# Reviewing a minibinder for a phage head-tail connector protein

The starting design is an 80-residue helical minibinder that sits against a phage head-tail connector protein from Holdemanella, or possibly one domain of it. All structures and binding outcomes here are computed, not measured.

Target sequence: MDESNINMNSILESIKKCSGVSNWDSAFDPDLILFINSNFLALGQMGIESAKSFSVTDESTLWTDLMKDGPLLNAIKSWLYLKTRLEFDPPTGSALDSYKAMINEYEWRICSEVDYHGKLYN

Starting binder: SEEELEELVEELEELLEDYSETDDEAEKQAIKVQMMKAMKDNGVSLDKIVEVMGELFKDFSDDPDALLEVFEIFMEALAQ

Co-folded model of the target and the binder:
């Protein structure tokens, strides 16, 4: 019996749902956590200050631990869902192209949301 | 199936055109609900959503903001 009690505010649980991994199956958690934390390093390099020194250790780490709900967090969630799915089990052909195109669009959106005064000029 | 994908994409393209043509927030919300239902009725997964988005890009490639708004709608459907 599959119960729909996945916590979408949990970074790891939401990533597993988007990557097609059952939340009861922990076999891939170490690999997923490695990809997730590598991508937070990339977010810090893109100017997301709260992503610097941020890491996921298990299902208890939440999206709202990173930052408040809002357009920037929504873009970061979408970007991370796409990135981690691609890294976990990369598709081929036109599916790969579609993932790359969407990732690229979200990277532009994240960069445009970064506060120039706090991130780009200081 | 490929025929089912084509029918879904056609329905979503009509809804997206209606969505972009209205300034009424209540109409936008109703169209959003219809898009979510259409996606849910056809199986909602990230792979399926991205497949649908790839088809939508063919006709709406000059409006990436609208396309990403649709993607966000589908991600809400996935999260439910």
């Amino acid at each position: 019996m599959d119960e729909s009690n996945i916590n979408m505010n949990s970074i790891l649980e939401s990533i597993k749902k988007c990557s097609g991994v059952s939340n009861w199956d922990s076999a891939f958690d170490p690999d997923l956590i490695l990809f997730i934390n590598s991508n937070f390093l990339a977010l810090g390099q893109m100017g997301i200050e709260s992503a610097k020194s941020f890491s996921v250790t298990d299902e208890s780490t939440l999206w709202t631990d990173l930052m408040k709900d809002g357009p920037l967090l929504n873009a970061i969630k979408s970007w991370l869902y796409l990135k981690t799915r691609l890294e976990f089990d990369p598709p081929t052909g036109s599916a790969l192209d579609s993932y790359k195109a969407m990732i690229n669009e979200y990277e532009w959106r994240i960069c445009s949301e970064v506060d120039y005064h706090g991130k780009l000029y200081n | 199936s490929e025929e089912e994908l084509e029918e879904l994409v056609e329905e979503l393209e009509e809804l997206l055109e209606d969505y972009s043509e209205t300034d009424d927030e209540a109409e936008k919300q109703a169209i959003k609900v219809q898009m979510m239902k259409a996606m849910k009725d056809n199986g909602v997964s990230l792979d399926k959503i991205v497949e649908v988005m790839g088809e939508l890009f063919k006709d709406f490639s000059d409006d990436p903001d609208a396309l990403l708004e649709v993607f966000e709608i589908f991600m809400e459907a996935l999260a439910q």

The binder meets a mostly helical surface with its third and fourth helices. On helix 3, Leu46 lies among the target's Cys18, Tyr81, Leu82, Arg85 and Tyr99, while Asp47 forms a salt bridge with Arg85 and a hydrogen bond to Tyr99. Binder Val50 rests on target Ser98 and Tyr99, and binder Met53 and Phe57 on target Met102.

Helix 4 runs from Asp65, paired with target Arg109, through Leu68, Phe71 and Glu72 around target Tyr106, to Met75, Leu78 and Ala79, which touch target Tyr81, Lys17 and Met8 respectively.

## 1. Positions 65, 71 and 72

If aspartate 65 to glutamate, phenylalanine 71 to proline and glutamate 72 to aspartate are introduced, predicted binding weakens sharply. Glu65 loses the salt bridge to target Arg109, although Asp72 picks one up. The old ring at 71 covered target Ser78, Leu82, Met102 and Tyr106, whereas proline reaches only Tyr106 and probably strains helix 4.

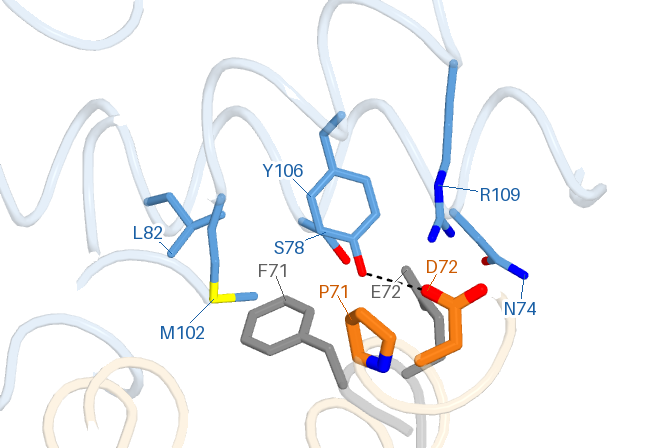
Phenylalanine 71 to proline and glutamate 72 to aspartate near target Leu82, Tyr106 and Arg109, with old side chains gray, new ones orange and target residues blue. Throughout, dashed lines are the polar contacts of just the one model drawn; the discussion ignores those that don't recur across predictions.

## 2. Positions 53, 65 and 68

With methionine 53 to tryptophan, aspartate 65 to asparagine and leucine 68 to proline, the starting design is expected to remain much the better binder. Trp53 adds contact with target Glu105, but Pro68 gives it up, and neutral Asn65 only grazes target Arg109. The lost charge pair and a proline inside the helix are both plausible costs.

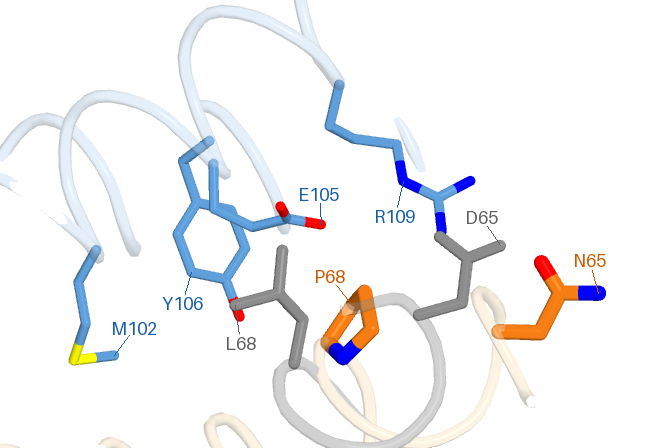
Leucine 68 to proline and aspartate 65 to asparagine beside target Glu105, Tyr106 and Arg109.

## 3. Positions 68 and 72

Leucine 68 to methionine with glutamate 72 to lysine likely makes a far poorer binder. Met68 keeps leucine's partners and adds target Met102, but Lys72 loses the hydrogen bonds to target Ser78 and Tyr106. Lysine cannot accept a hydrogen bond from their hydroxyls as glutamate can, which may contribute.

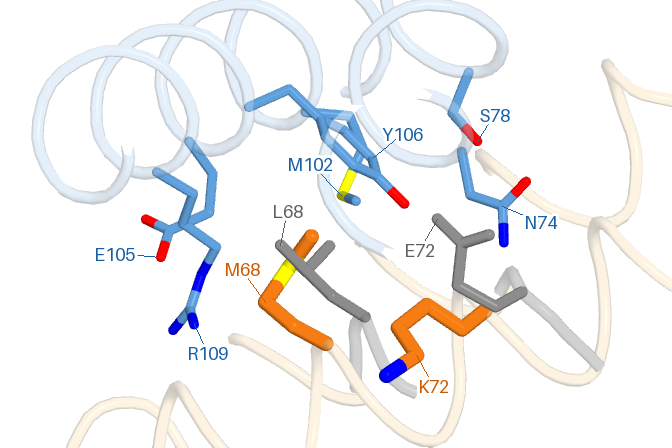
Leucine 68 to methionine and glutamate 72 to lysine near target Ser78, Met102 and Tyr106.

## 4. Positions 65, 68 and 71

In the design with aspartate 65 to tyrosine, leucine 68 to methionine and phenylalanine 71 to leucine, modelled recognition of the target is much poorer. No reliable placement emerges, so the new contacts are unknown. Removing the acid that paired with target Arg109 while reshaping the neighboring hydrophobic patch may be too much at once.

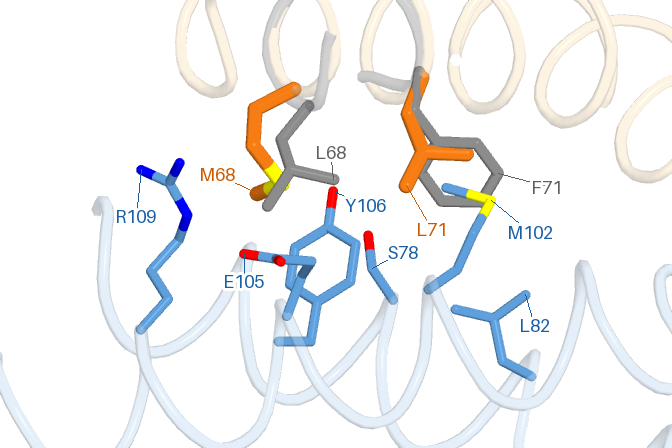
Phenylalanine 71 to leucine and leucine 68 to methionine, laid onto the earlier pose near target Leu82, Met102 and Tyr106.

## 5. Positions 46, 72 and 80

Combining leucine 46 to methionine, glutamate 72 to glutamine and glutamine 80 to arginine gives a much weaker predicted binder. Met46 loses contact with target Arg85, terminal Arg80 finds no stable partner, and binder Leu78 drops its backbone hydrogen bond to target Lys17. Gln72 keeps glutamate's hydrogen bonds. These modest differences do not explain so large a fall.

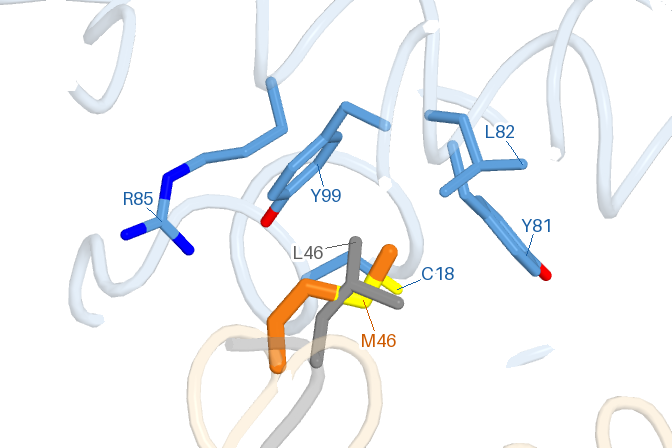
Leucine 46 to methionine among target Cys18, Tyr81, Leu82, Arg85 and Tyr99.

## 6. Positions 47, 68 and 78

If aspartate 47 to arginine, leucine 68 to glutamate and leucine 78 to methionine go in, binding is predicted to fall steeply. The binder's position becomes uncertain. In the earlier arrangement, Arg47 would face target Arg85 and Glu68 would sit by target Glu105, so like-charge repulsion is a reasonable suspect at both places.

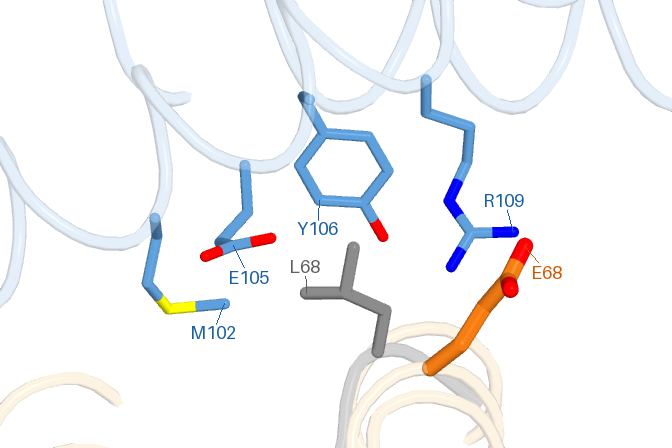
Leucine 68 to glutamate, laid onto the earlier pose beside target Glu105, Tyr106 and Arg109.

## 7. Positions 5, 71 and 79

With leucine 5 to phenylalanine, phenylalanine 71 to glycine and alanine 79 to leucine, the starting design is roughly matched in predicted binding and stays in place. Position 5 lies away from the interface, and Gly71 surrenders nearly all the ring's packing. Where alanine touched only target Met8, however, Leu79 also reaches Ser14, Lys17, Cys18 and Tyr81. That gain may offset the loss.

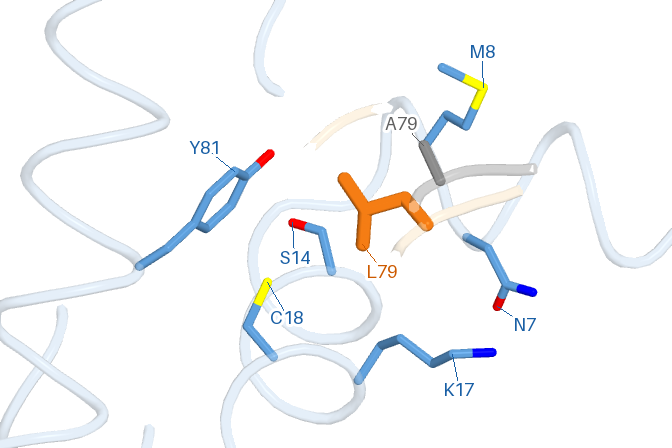
Alanine 79 to leucine among target Met8, Ser14, Lys17, Cys18 and Tyr81.

## 8. Positions 64, 74 and 75

Proline 64 to arginine, phenylalanine 74 to leucine and methionine 75 to isoleucine together likely make a better binder. Proline hardly reached target Glu105, while Arg64 lies against it and forms a salt bridge. Ile75 keeps methionine's contact with target Tyr81, and binder position 74 still makes no lasting contact.

The new charge pair is the most apparent explanation, though it is not tested alone. The gain comes despite lost hydrogen bonds to target Ser78 and Lys17. All three changes carry forward as the best design so far.

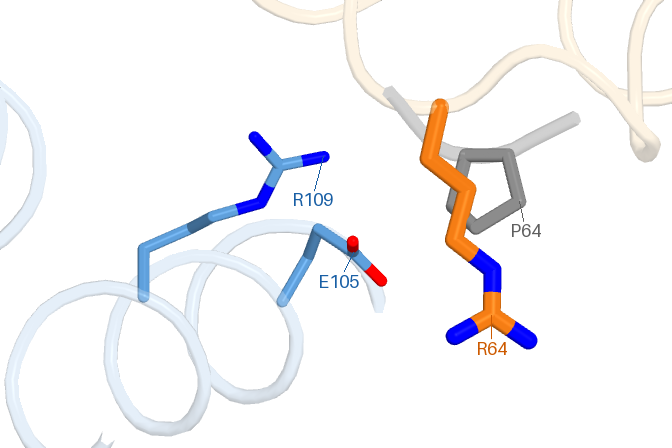
Proline 64 to arginine near target Glu105 and Arg109.

## 9. Positions 65, 72 and 78

With aspartate 65 to glycine, glutamate 72 to glutamine and leucine 78 to tyrosine, computed recognition is far poorer than for the best design so far. Tyr78 adds a hydrogen bond to the backbone of target Lys17, and Gln72 switches its bond from target Tyr106 to Ser78. Gly65 cannot pair with target Arg109 and may loosen the helix. Losing both acids could outweigh the added bond.

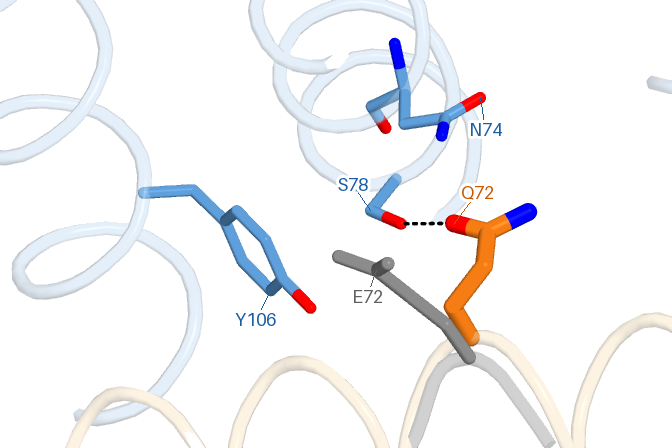
Glutamate 72 to glutamine near target Asn74, Ser78 and Tyr106.

## 10. Positions 47 and 68

Aspartate 47 to alanine with leucine 68 to lysine yields a much weaker binder in the prediction, which finds no dependable pose. Alanine cannot reproduce the acid's links to target Arg85 and Tyr99. Lysine would put a positive charge near target Arg109, where leucine supplied hydrophobic packing. Either could unsettle the complex.

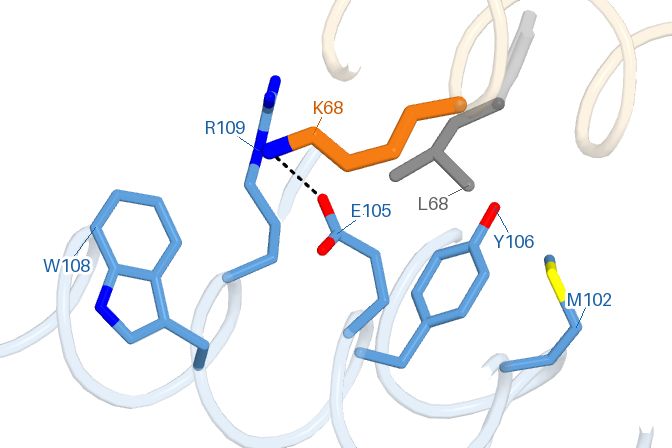
Leucine 68 to lysine near target Glu105, Tyr106 and Arg109.

## 11. Positions 50, 68 and 72

If valine 50 to lysine, leucine 68 to asparagine and glutamate 72 to arginine are introduced, expected binding drops greatly. The model cannot place the binder with confidence. Valine lay against target Ser98 and Tyr99, and leucine against Tyr106, so charged or polar replacements probably fit poorly. Arg72 also reverses a charge not far from target Arg109.

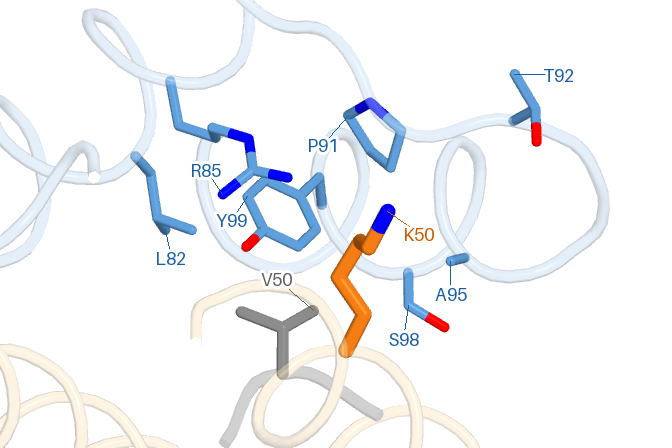
Valine 50 to lysine near target Arg85, Ser98 and Tyr99.

## 12. Positions 54 and 79

With glycine 54 to alanine and alanine 79 to leucine, the best design so far is predicted to be outperformed. Leu79 extends beyond target Met8 to Ser14, Lys17 and Tyr81, much as in design 7, but now binder Phe71 is retained. Binder Asp47 also gains a backbone hydrogen bond with target Tyr99.

Ala54, like glycine, only brushes target Ser98, though it may steady helix 3. The leucine's broader packing seems the likelier source of the gain. Both changes carry forward.

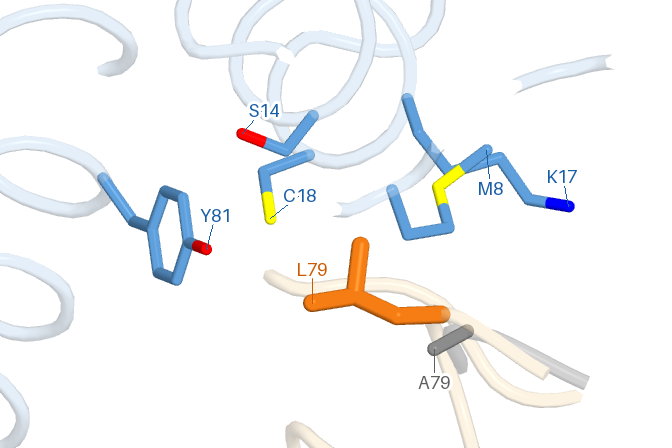
Alanine 79 to leucine beside target Met8, Ser14, Lys17 and Tyr81.

## 13. Positions 10, 36 and 51

Glutamate 10 to aspartate, methionine 36 to lysine and glutamate 51 to leucine are together likely on par with the best design so far, and are not kept. Positions 10 and 36 stay clear of the target. Leu51 gains a contact with target Ala95 while binder Leu68 loses one with target Glu105, apparently to little net effect.

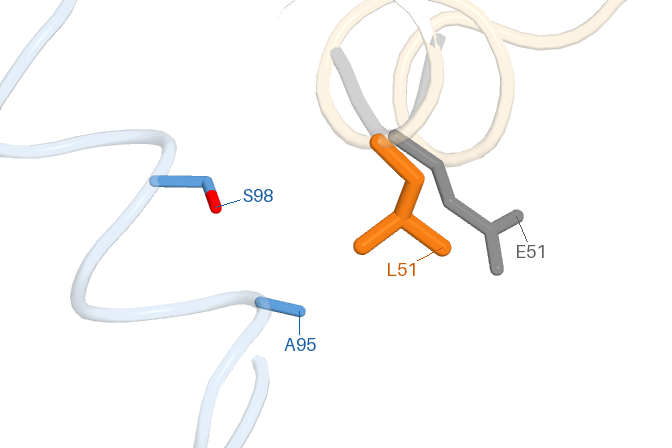
Glutamate 51 to leucine near target Ala95 and Ser98.

## 14. Positions 57 and 71

In the design with phenylalanine 57 to glutamine and phenylalanine 71 to tyrosine, predicted recognition is poorer. Tyr71 preserves the ring's packing and adds a hydrogen bond to the backbone of target Ser78. Gln57, however, no longer rests on target Met102 and Glu105. Losing that hydrophobic cover may be the cost, though the tyrosine could also disturb nearby contacts.

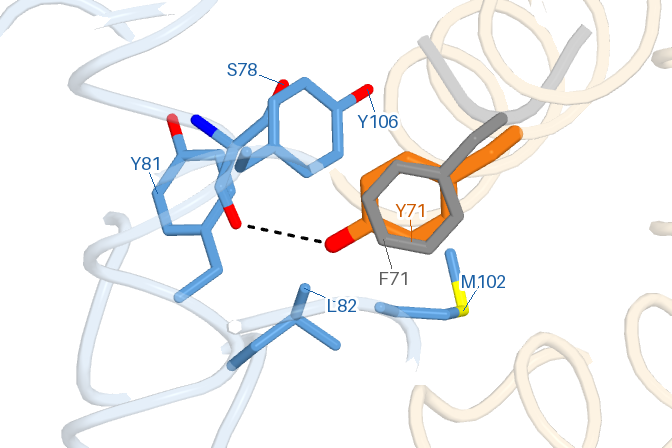
Phenylalanine 71 to tyrosine among target Ser78, Leu82, Met102 and Tyr106.

## 15. Positions 65 and 71

Aspartate 65 to lysine with phenylalanine 71 to serine produces a weaker modelled binder. Lys65 loses the salt bridge to target Arg109, whose charge it now shares. Ser71 hydrogen-bonds to target Tyr106 but abandons the ring's packing. Both probably matter, although design 7 shows that losing the ring can be tolerated alongside other changes.

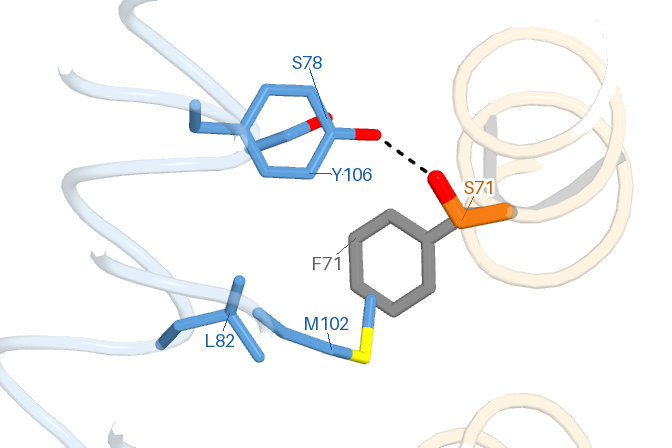
Phenylalanine 71 to serine near target Ser78, Leu82, Met102 and Tyr106.

## 16. Positions 46 and 80

If leucine 46 to aspartate and glutamine 80 to lysine are introduced, predicted binding weakens. Asp46 forms a salt bridge with target Arg85 but leaves Cys18, Leu82 and Tyr99 for the loop residues Ser19 and Gly20. Lys80 newly touches target Met8. The pose shifts, and binder Asp47 loses its hydrogen bonds to target Tyr99. A charge pair seems a poor substitute for leucine's fit here.

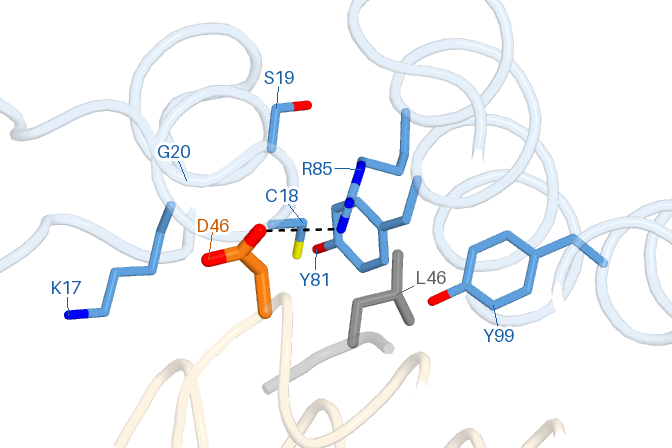
Leucine 46 to aspartate near target Cys18, Ser19, Gly20, Arg85 and Tyr99.

## The resulting design

Design 12 is the best overall, with a confidently modelled interface and better predicted binding than the start. It carries glycine 54 to alanine, proline 64 to arginine, phenylalanine 74 to leucine, methionine 75 to isoleucine and alanine 79 to leucine.

Final binder: SEEELEELVEELEELLEDYSETDDEAEKQAIKVQMMKAMKDNGVSLDKIVEVMAELFKDFSDDRDALLEVFEILIEALLQ

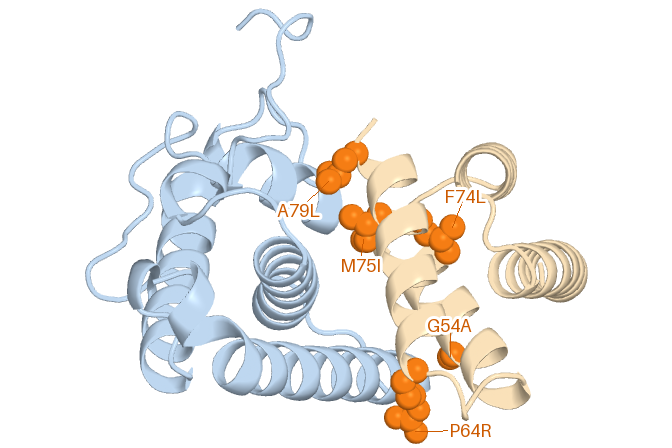
The final complex, with the target pale blue, the binder pale orange and side chains that differ from the start shown as orange spheres.

## What this target wants

The predictions favor a hydrophobic strip along helices 3 and 4. Binder Leu46 and Val50 cover the area around target Tyr99, while Met53, Phe57, Leu68 and Phe71 cover target Met102 and Tyr106. Binder Ile75 and Leu78 continue the strip, and leucine at 79 fills out the site by target Met8, Lys17 and Tyr81.

They also favor complementary polar partners: binder Asp47 for target Arg85, Asp65 for Arg109, Arg64 for Glu105, and Glu72 for the hydroxyl of Tyr106. Every design that replaces Asp47, Asp65, Leu68 or Glu72 is predicted to bind less well, even with similar side chains, although no change is tested alone.

The models argue against proline within helix 4 at 68 or 71, reversed charges at the salt bridges, and trading hydrophobic packing for an extra polar contact.